The target was an NF045616 family extracytoplasmic (lipo)protein from Acinetobacter.

Target sequence: MKIYFLTILSSFFVLSIGCAQPINHELKIGIKNSDHLCLFTENSKTYLDETNSFLVFISEIQVQGGYIHIYSREYKNRKFPINEKDCIPIPLSAIKFNTPYSINLETNKNFTTDICVNNTENKIKVEYLVAGKLNCS

Starting nanobody, numbered sequentially along the chain: EVQLVESGGGLVQAGGSLGLSCSASGLTSSILYVGWYRQAPGKQREFVARIYIGDITRYADTVKGRFTISRDNAKNTVYLQMNSLKPEDTAVYYCSSGGYGYIYYWGQGTLVTVSS

Folding the sequences together gives this model.
Amino acid sequence: MKIYFLTILSSFFVLSIGCAQPINHELKIGIKNSDHLCLFTENSKTYLDETNSFLVFISEIQVQGGYIHIYSREYKNRKFPINEKDCIPIPLSAIKFNTPYSINLETNKNFTTDICVNNTENKIKVEYLVAGKLNCS
Amino acid sequence: EVQLVESGGGLVQAGGSLGLSCSASGLTSSILYVGWYRQAPGKQREFVARIYIGDITRYADTVKGRFTISRDNAKNTVYLQMNSLKPEDTAVYYCSSGGYGYIYYWGQGTLVTVSS
Repeated sequence: MKIYFLTILSSFFVLSIGCAQPINHELKIGIKNSDHLCLFTENSKTYLDETNSFLVFISEIQVQGGYIHIYSREYKNRKFPINEKDCIPIPLSAIKFNTPYSINLETNKNFTTDICVNNTENKIKVEYLVAGKLNCS
Repeated sequence: EVQLVESGGGLVQAGGSLGLSCSASGLTSSILYVGWYRQAPGKQREFVARIYIGDITRYADTVKGRFTISRDNAKNTVYLQMNSLKPEDTAVYYCSSGGYGYIYYWGQGTLVTVSS
């Protein structure tokens, strides 16, 4: 009696090289007039869709994980903020110091960064948070 | 970590409707948004729709008005309702999630075939 090995249906897992191109890009944050965050991309290869709009979305990062929606606004017919001079201003009154935020600017791509804003000795500074960090220094 | 599993793909005639689900598990509190992307044969993966916490949504122009993204937080599931389907909607549909940092995850995909 011959026992034939059944063909193992090994799905040859084709690694789709679709660990897809990173959809998230770095967002830059400046300080404007000592009272606003200044959101810009430094990425000239960005284009808007036919609606000529982009979304700014800001959320507070919770210490145990999770998010609280703080701010969102769709901008239409506004110059896309590639350079700091064209940035989207966000009043510092909209955020708390020493509190971690996730900031997103969305077009056909998503520009994102996580930050804290520190005010030490009347000097406003932006701290960029590395991946996985949920708290300010 | 987050794991994502898509379901609901299948064969449908043009003009028809189909609902997709993206079930999330693992550290789901770390999810800021879930998006749907699709890849047709021989083409690059393209954005379809995205939903953020607070139910803020965005859609690709090619699907706006026909597709609706929604979620059920109790089930950790995001849905894509696809109406008025066209043959050019034929693709593998992927869900993806992102959160703090630049970390994001992909599901394995679900095939949607729209026959003329």

All structures and binding effects described here are model predictions, not experimental findings.

The first mutant carried Gly98→Phe in the binder's CDR3, where glycine had made no steady contact with the target. It was predicted to bind far more avidly than the starting design and became the template. The new ring packed against the target's Asn24, and the binder's Ser29 gained a backbone hydrogen bond to target Tyr67, although a few CDR2 contacts lapsed. Phenylalanine probably filled space that glycine had left empty.

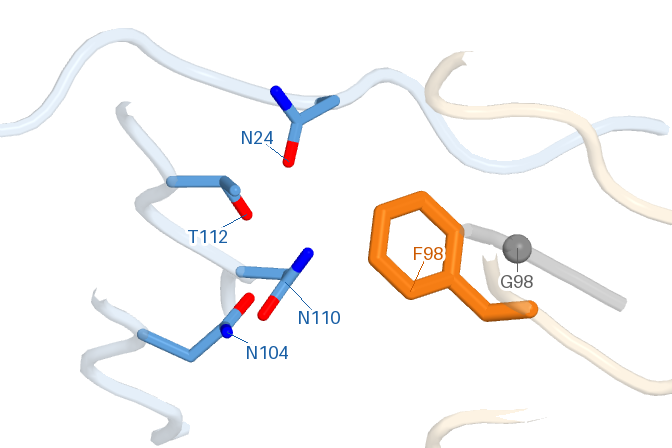
Gly98→Phe near target Asn24, Asn104, Asn110 and Thr112, with the old side chain gray, the new one orange and the target's residues blue. Here and below, any dashes link polar atoms that lie close in one sampled model; a bond that most other predictions lack is treated as absent in the text.

The next mutant combined Tyr33→Ile in CDR1 with Tyr102→Arg in CDR3. Tyr33 had rested on the target's Glu106, while Tyr102 had lain against its Asn24, Thr112, Asp114 and Ala131, hydrogen-bonding to Asp114. The modelled interface was better than the template's, and both swaps were kept. Ile33 packed on target Phe57, and Arg102 formed a salt bridge with target Asp114 and a hydrogen bond to the backbone of Leu129. Charge pairing and a nonpolar contact were both plausible benefits, but their shares could not be separated.

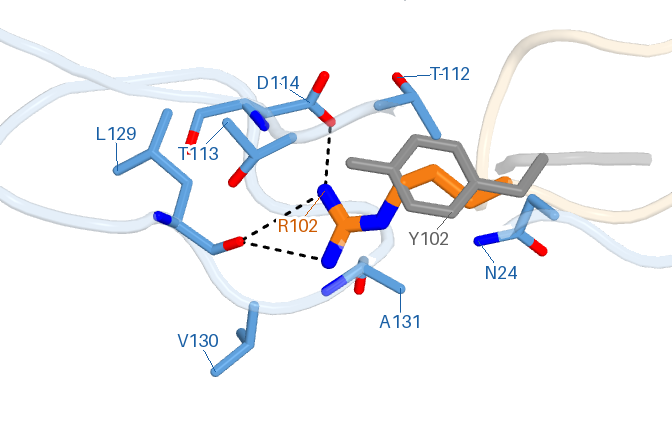
Tyr102→Arg near target Thr112, Asp114, Leu129 and Ala131.

Ser30→Val was then paired with Arg102→Phe. Ser30, in CDR1, had only grazed the target's Gly65, Gly66 and Tyr67, whereas Arg102 had supplied the bridge to Asp114. Judged against the template, the predicted hold was far looser, and the pair was dropped. No reliable binding arrangement emerged. Loss of the charge pair was a likely contributor, though the branched valine may also have fitted poorly.

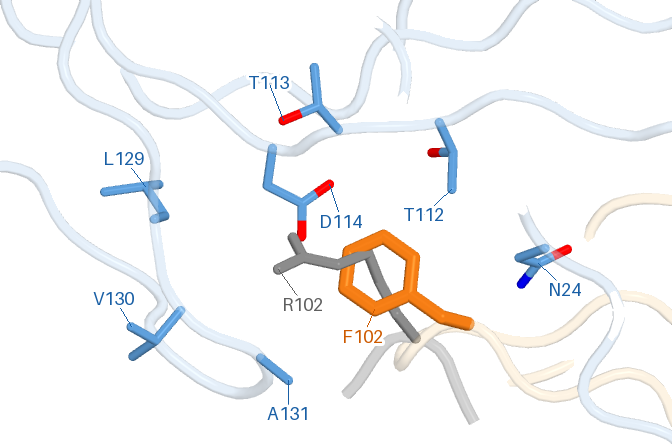
Arg102→Phe near target Thr112, Asp114, Leu129 and Ala131.

Another mutant joined Ile56→Pro in CDR2 to Ser96→Asp at the base of CDR3. Ile56 had packed against target Leu55, and Ser96 had brushed target Pro22. After these swaps the computed affinity was lower, and the template stayed. Both new residues kept those contacts. The binder's Arg50 gained a hydrogen bond to the backbone of target Thr107, while its Tyr37 lost touch with Pro22. These small changes did not clearly explain the result.

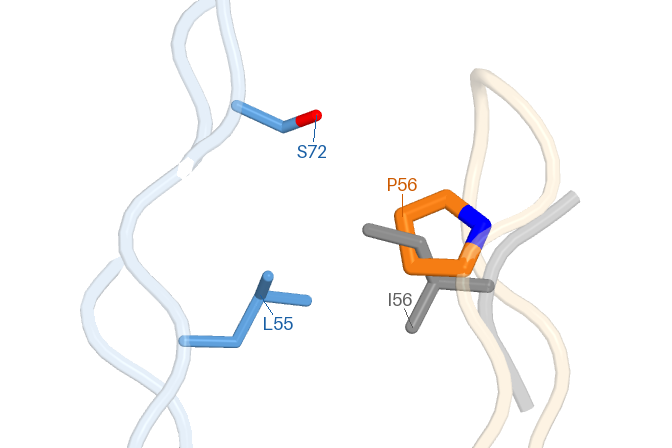
Ile56→Pro near target Leu55 and Ser72.

Tyr104→Asp replaced a CDR3 ring that had lain across the target's Pro22, Ile23 and Asn24. The swap was predicted to be strongly affinity-lowering and was discarded. The complex could not be modelled with confidence. A short, charged side chain was presumably unable to cover this largely nonpolar stretch, and would have been costly to strip of water.

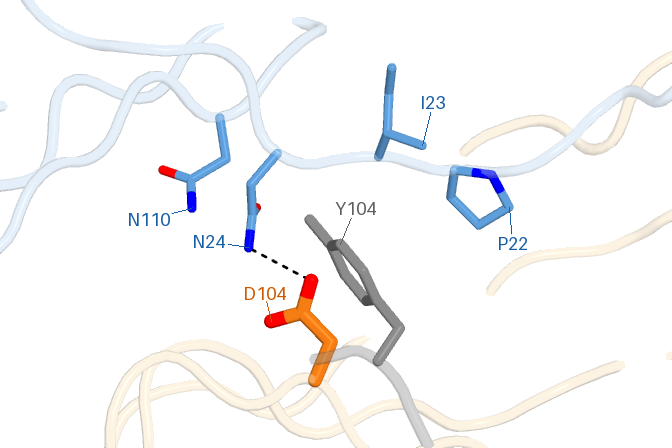
Tyr104→Asp near target Pro22, Ile23 and Asn24.

Arg102→Lys altered the residue that bridged to target Asp114, packed on Thr112 and Ala131, and bonded to the Leu129 backbone. The predicted outcome was a wash, and arginine remained. Lysine kept the salt bridge and the Thr112 packing, exchanging the other contacts for hydrogen bonds to the target's Ser102 and Thr112. A positive charge on a long side chain seemed to matter more than the exact hydrogen-bond partners.

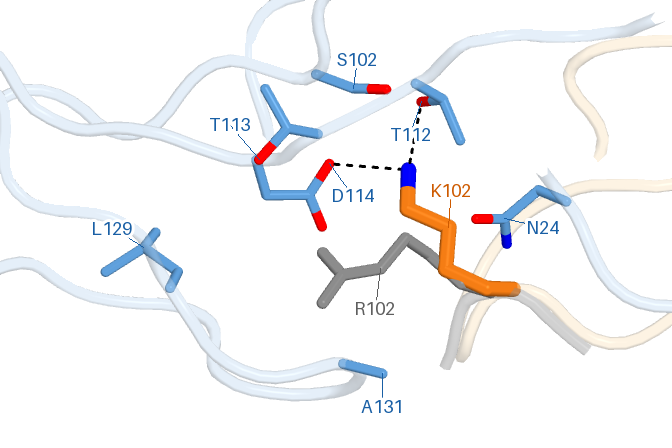
Arg102→Lys near target Ser102, Thr112, Asp114 and Leu129.

Ile53→Tyr and Tyr100→Asn were introduced together. In CDR2, Ile53 had touched the target's Phe57, Tyr67 and His69. In CDR3, Tyr100 had packed on its Gly65, Gly132 and Leu134 and hydrogen-bonded to Tyr67 and Gly132. The mutant was expected to bind far less avidly than the template and was set aside. Tyr53 reached only His69, and Asn100 retained only the backbone bond to Tyr67. Both sites had lost packing, so either swap could have been responsible.

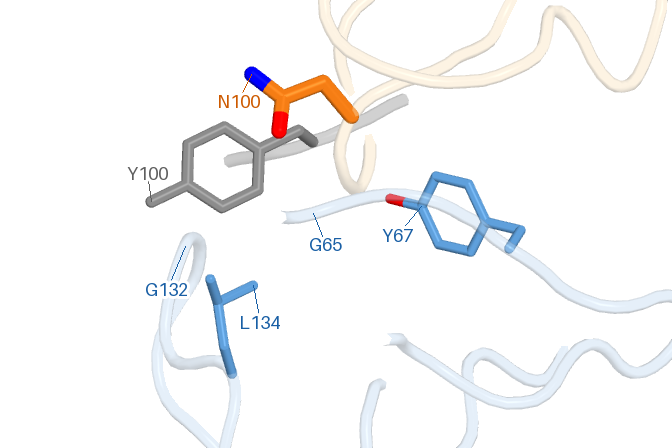
Tyr100→Asn near target Gly65, Tyr67, Gly132 and Leu134.

Ile56→Val and Phe98→Ala shortened two side chains, the first lying against target Leu55 and the second against Asn24 and Thr112. The modelled interface was far worse than the template's, and neither swap was kept. No dependable pose was found. Given the earlier gain from Phe98, removal of its ring was the likelier cause, although the valine was not tested alone.

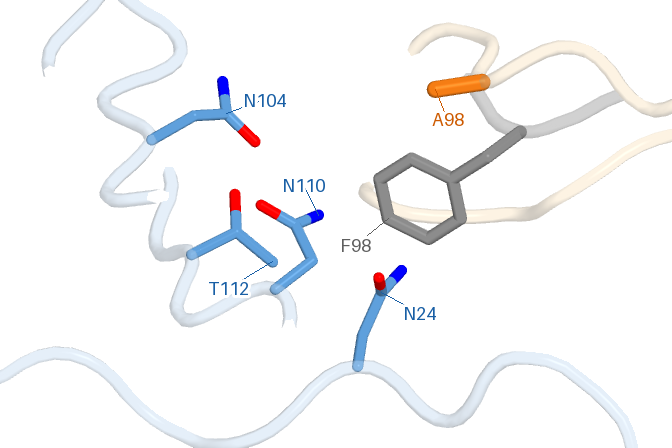
Phe98→Ala near target Asn24, Asn104, Asn110 and Thr112.

Gly99→Phe put a ring on a CDR3 residue that had only skimmed the target's Tyr67. The predicted hold was far looser, leaving the template unchanged. Phe99 made a backbone hydrogen bond to Tyr67 but found no packing partner, and the binder's Tyr37, Ile53 and Phe98 each lost a contact. Unlike its neighbor at 98, this position appeared to lack room for bulk, or to need glycine's backbone freedom.

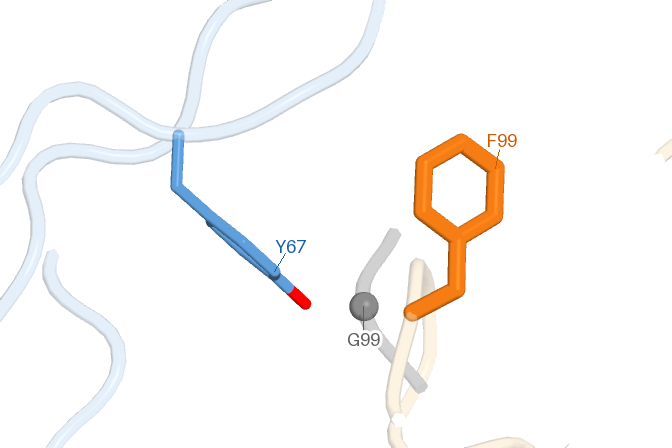
Gly99→Phe beside target Tyr67.

Ser30→Gly removed a side chain lying loosely beside the target's Gly65, Gly66 and Tyr67. The computed affinity was higher, and this mutant became the template. Glycine made the same faint contacts, and the binder's Arg50 gained a hydrogen bond to the backbone of target Thr107. That bond had also appeared in a mutant that fared worse, so it was a weak explanation. Added flexibility may have helped CDR1 settle.

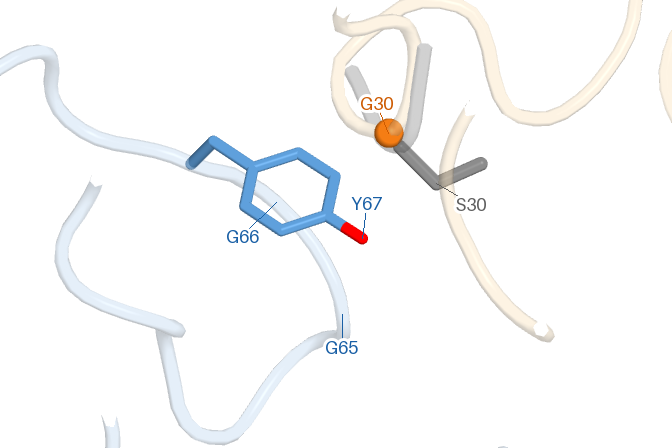
Ser30→Gly near target Gly65, Gly66 and Tyr67.

Arg50→Gly, in CDR2, was combined with Arg102→Phe. The two arginines had formed salt bridges with the target's Glu106 and Asp114, respectively. The pair was predicted to be strongly affinity-lowering and was not retained. The model gave no trustworthy complex. Two target carboxylates had lost partners at once, a plausible cause that left the importance of Arg50 alone unresolved.

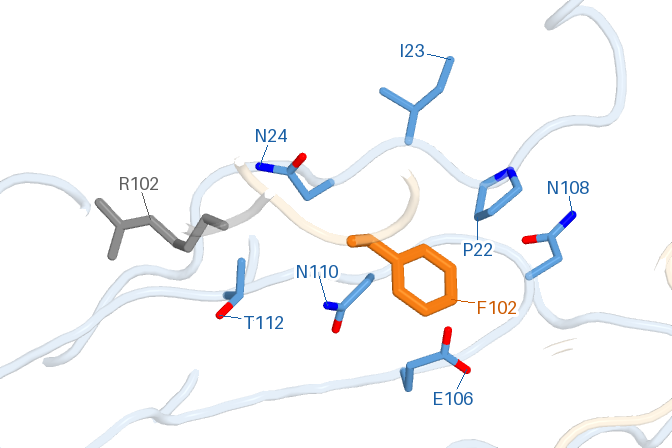
Arg102→Phe, laid onto the template's pose, with target Pro22, Ile23, Asn24, Glu106 and Thr112.

Tyr52→Leu in CDR2 came with Gly101→Pro in CDR3. Tyr52 had packed on the target's Leu55, Phe57 and Glu106, hydrogen-bonding to the last, and Gly101 had grazed its Ala131 and Gly132. The predicted outcome was a gain, and both swaps entered the template. Leu52 kept the Leu55 and Glu106 packing, while Pro101 touched the target only lightly. The binder shifted, so that its Thr28 bonded to the backbone of target Tyr67 and its Ser29 packed on that residue in place of Leu32 and Ile53. A smaller residue at 52, a stiffer CDR3, or both may have favored this seating.

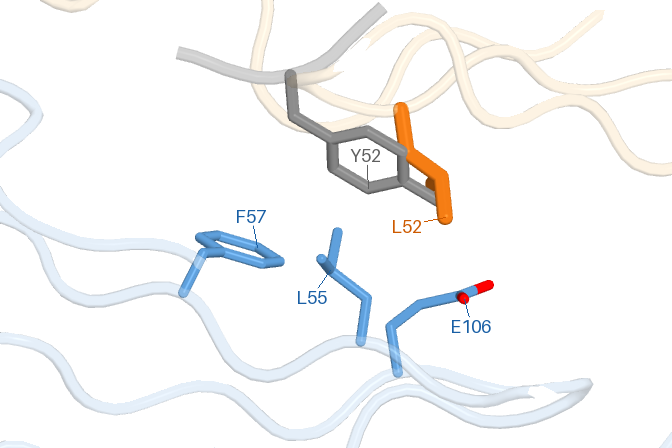
Tyr52→Leu near target Leu55, Phe57 and Glu106.

Tyr100→Asn was then made alone. By now the tyrosine lay against the target's Ile61, Gly65, Gly66, Tyr67, Gly132 and Leu134, with a hydrogen bond to the Gly132 backbone. The mutant was expected to bind far less avidly, and tyrosine was kept. Asparagine contacted only Tyr67, the pose moved, and the binder's Thr28 and Ser29 lost their recently gained contacts. A small amide apparently could not span the surface that the ring had covered.

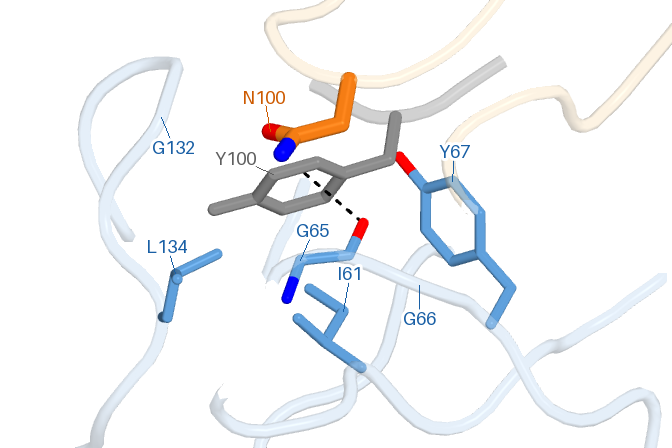
Tyr100→Asn near target Ile61, Gly65, Gly66, Tyr67, Gly132 and Leu134.

Arg102→Tyr restored the original residue at a position that now bridged to target Asp114, packed on Thr112, Thr113 and Ala131, and made backbone bonds to Asn24 and Tyr67. The modelled interface was far worse, and arginine stayed. No convincing pose was obtained. Tyrosine had been accommodated in the early designs, so the remodelled binder had probably come to depend on the charge or flexibility of arginine.

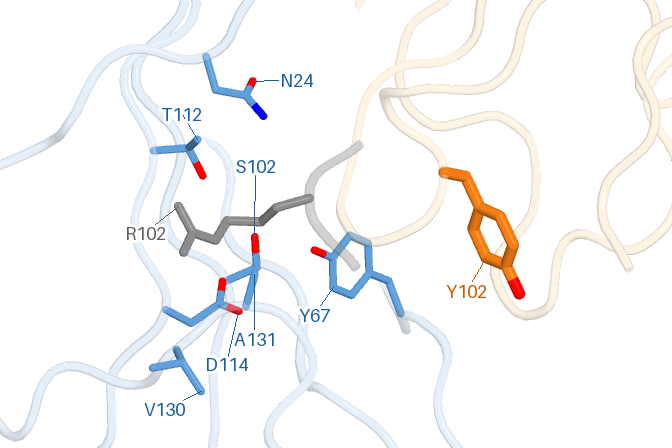
Arg102→Tyr, laid onto the template's pose, near target Asn24, Tyr67, Thr112, Asp114 and Ala131.

Gly99→Ile placed a branched side chain where glycine still only skimmed target Tyr67. Judged against the template, the predicted hold was far looser, and the swap was rejected. Isoleucine made no steady contact, the binder shifted, and its Thr28 and Ser29 lost their hydrogen bonds to Tyr67. As with phenylalanine, added bulk here seemed to disturb the loop without supplying useful packing.

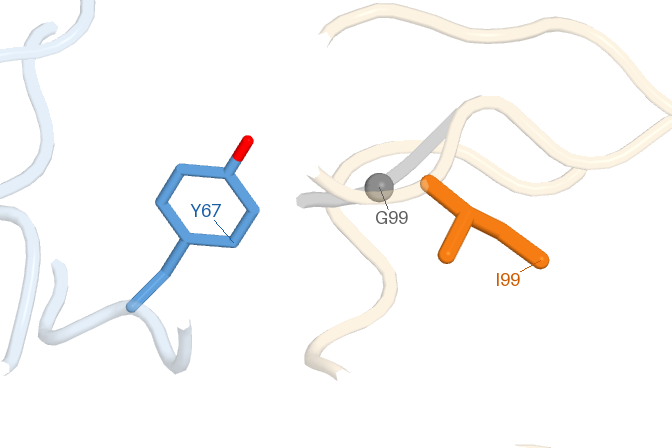
Gly99→Ile beside target Tyr67.

The best design overall carried Ser30→Gly, Tyr33→Ile, Tyr52→Leu, Gly98→Phe, Gly101→Pro and Tyr102→Arg. It was predicted to bind far better than the starting nanobody, with a confidently modelled interface.

Final sequence: EVQLVESGGGLVQAGGSLGLSCSASGLTSGILIVGWYRQAPGKQREFVARILIGDITRYADTVKGRFTISRDNAKNTVYLQMNSLKPEDTAVYYCSSFGYPRIYYWGQGTLVTVSS

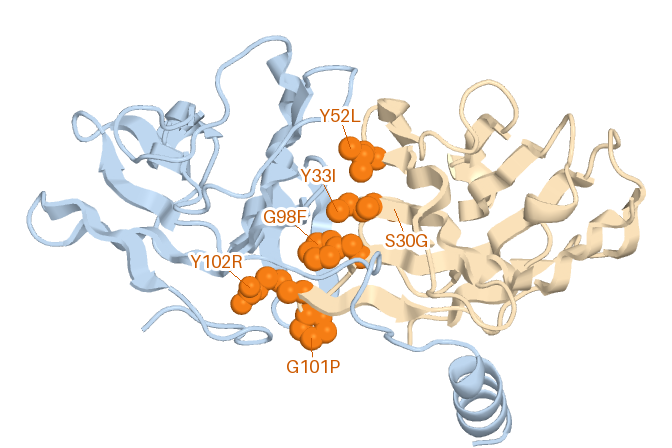
The final complex, with the target pale blue, the binder pale orange and the side chains that differ from the start as orange spheres.

The predictions favored a binder whose CDR3 presented three aromatic rings and a positive charge. Phe98 ended up against the target's Phe57, Tyr67 and Asn104, Tyr100 covered the patch formed by Ile61, Gly65 to Tyr67, Gly132 and Leu134, and Tyr104 lay along Pro22 to Asn24. Position 102 was best served by a long basic residue facing target Asp114, with lysine matching arginine where it was tested.

Around this core, the favored design kept glycine at 30 and 99, proline at 101, and CDR1 hydrogen bonds to the backbone of target Tyr67. Aliphatic residues at 33, 52, 53 and 56 met the target's Leu55 and Phe57, and Arg50 and Arg58 paired with its Glu106 and Asp49, although none of these six was tested alone. The predictions argued against bulk at 99, small or short polar replacements for the three rings, and an aromatic residue at 102 once the rest of the interface had been reshaped.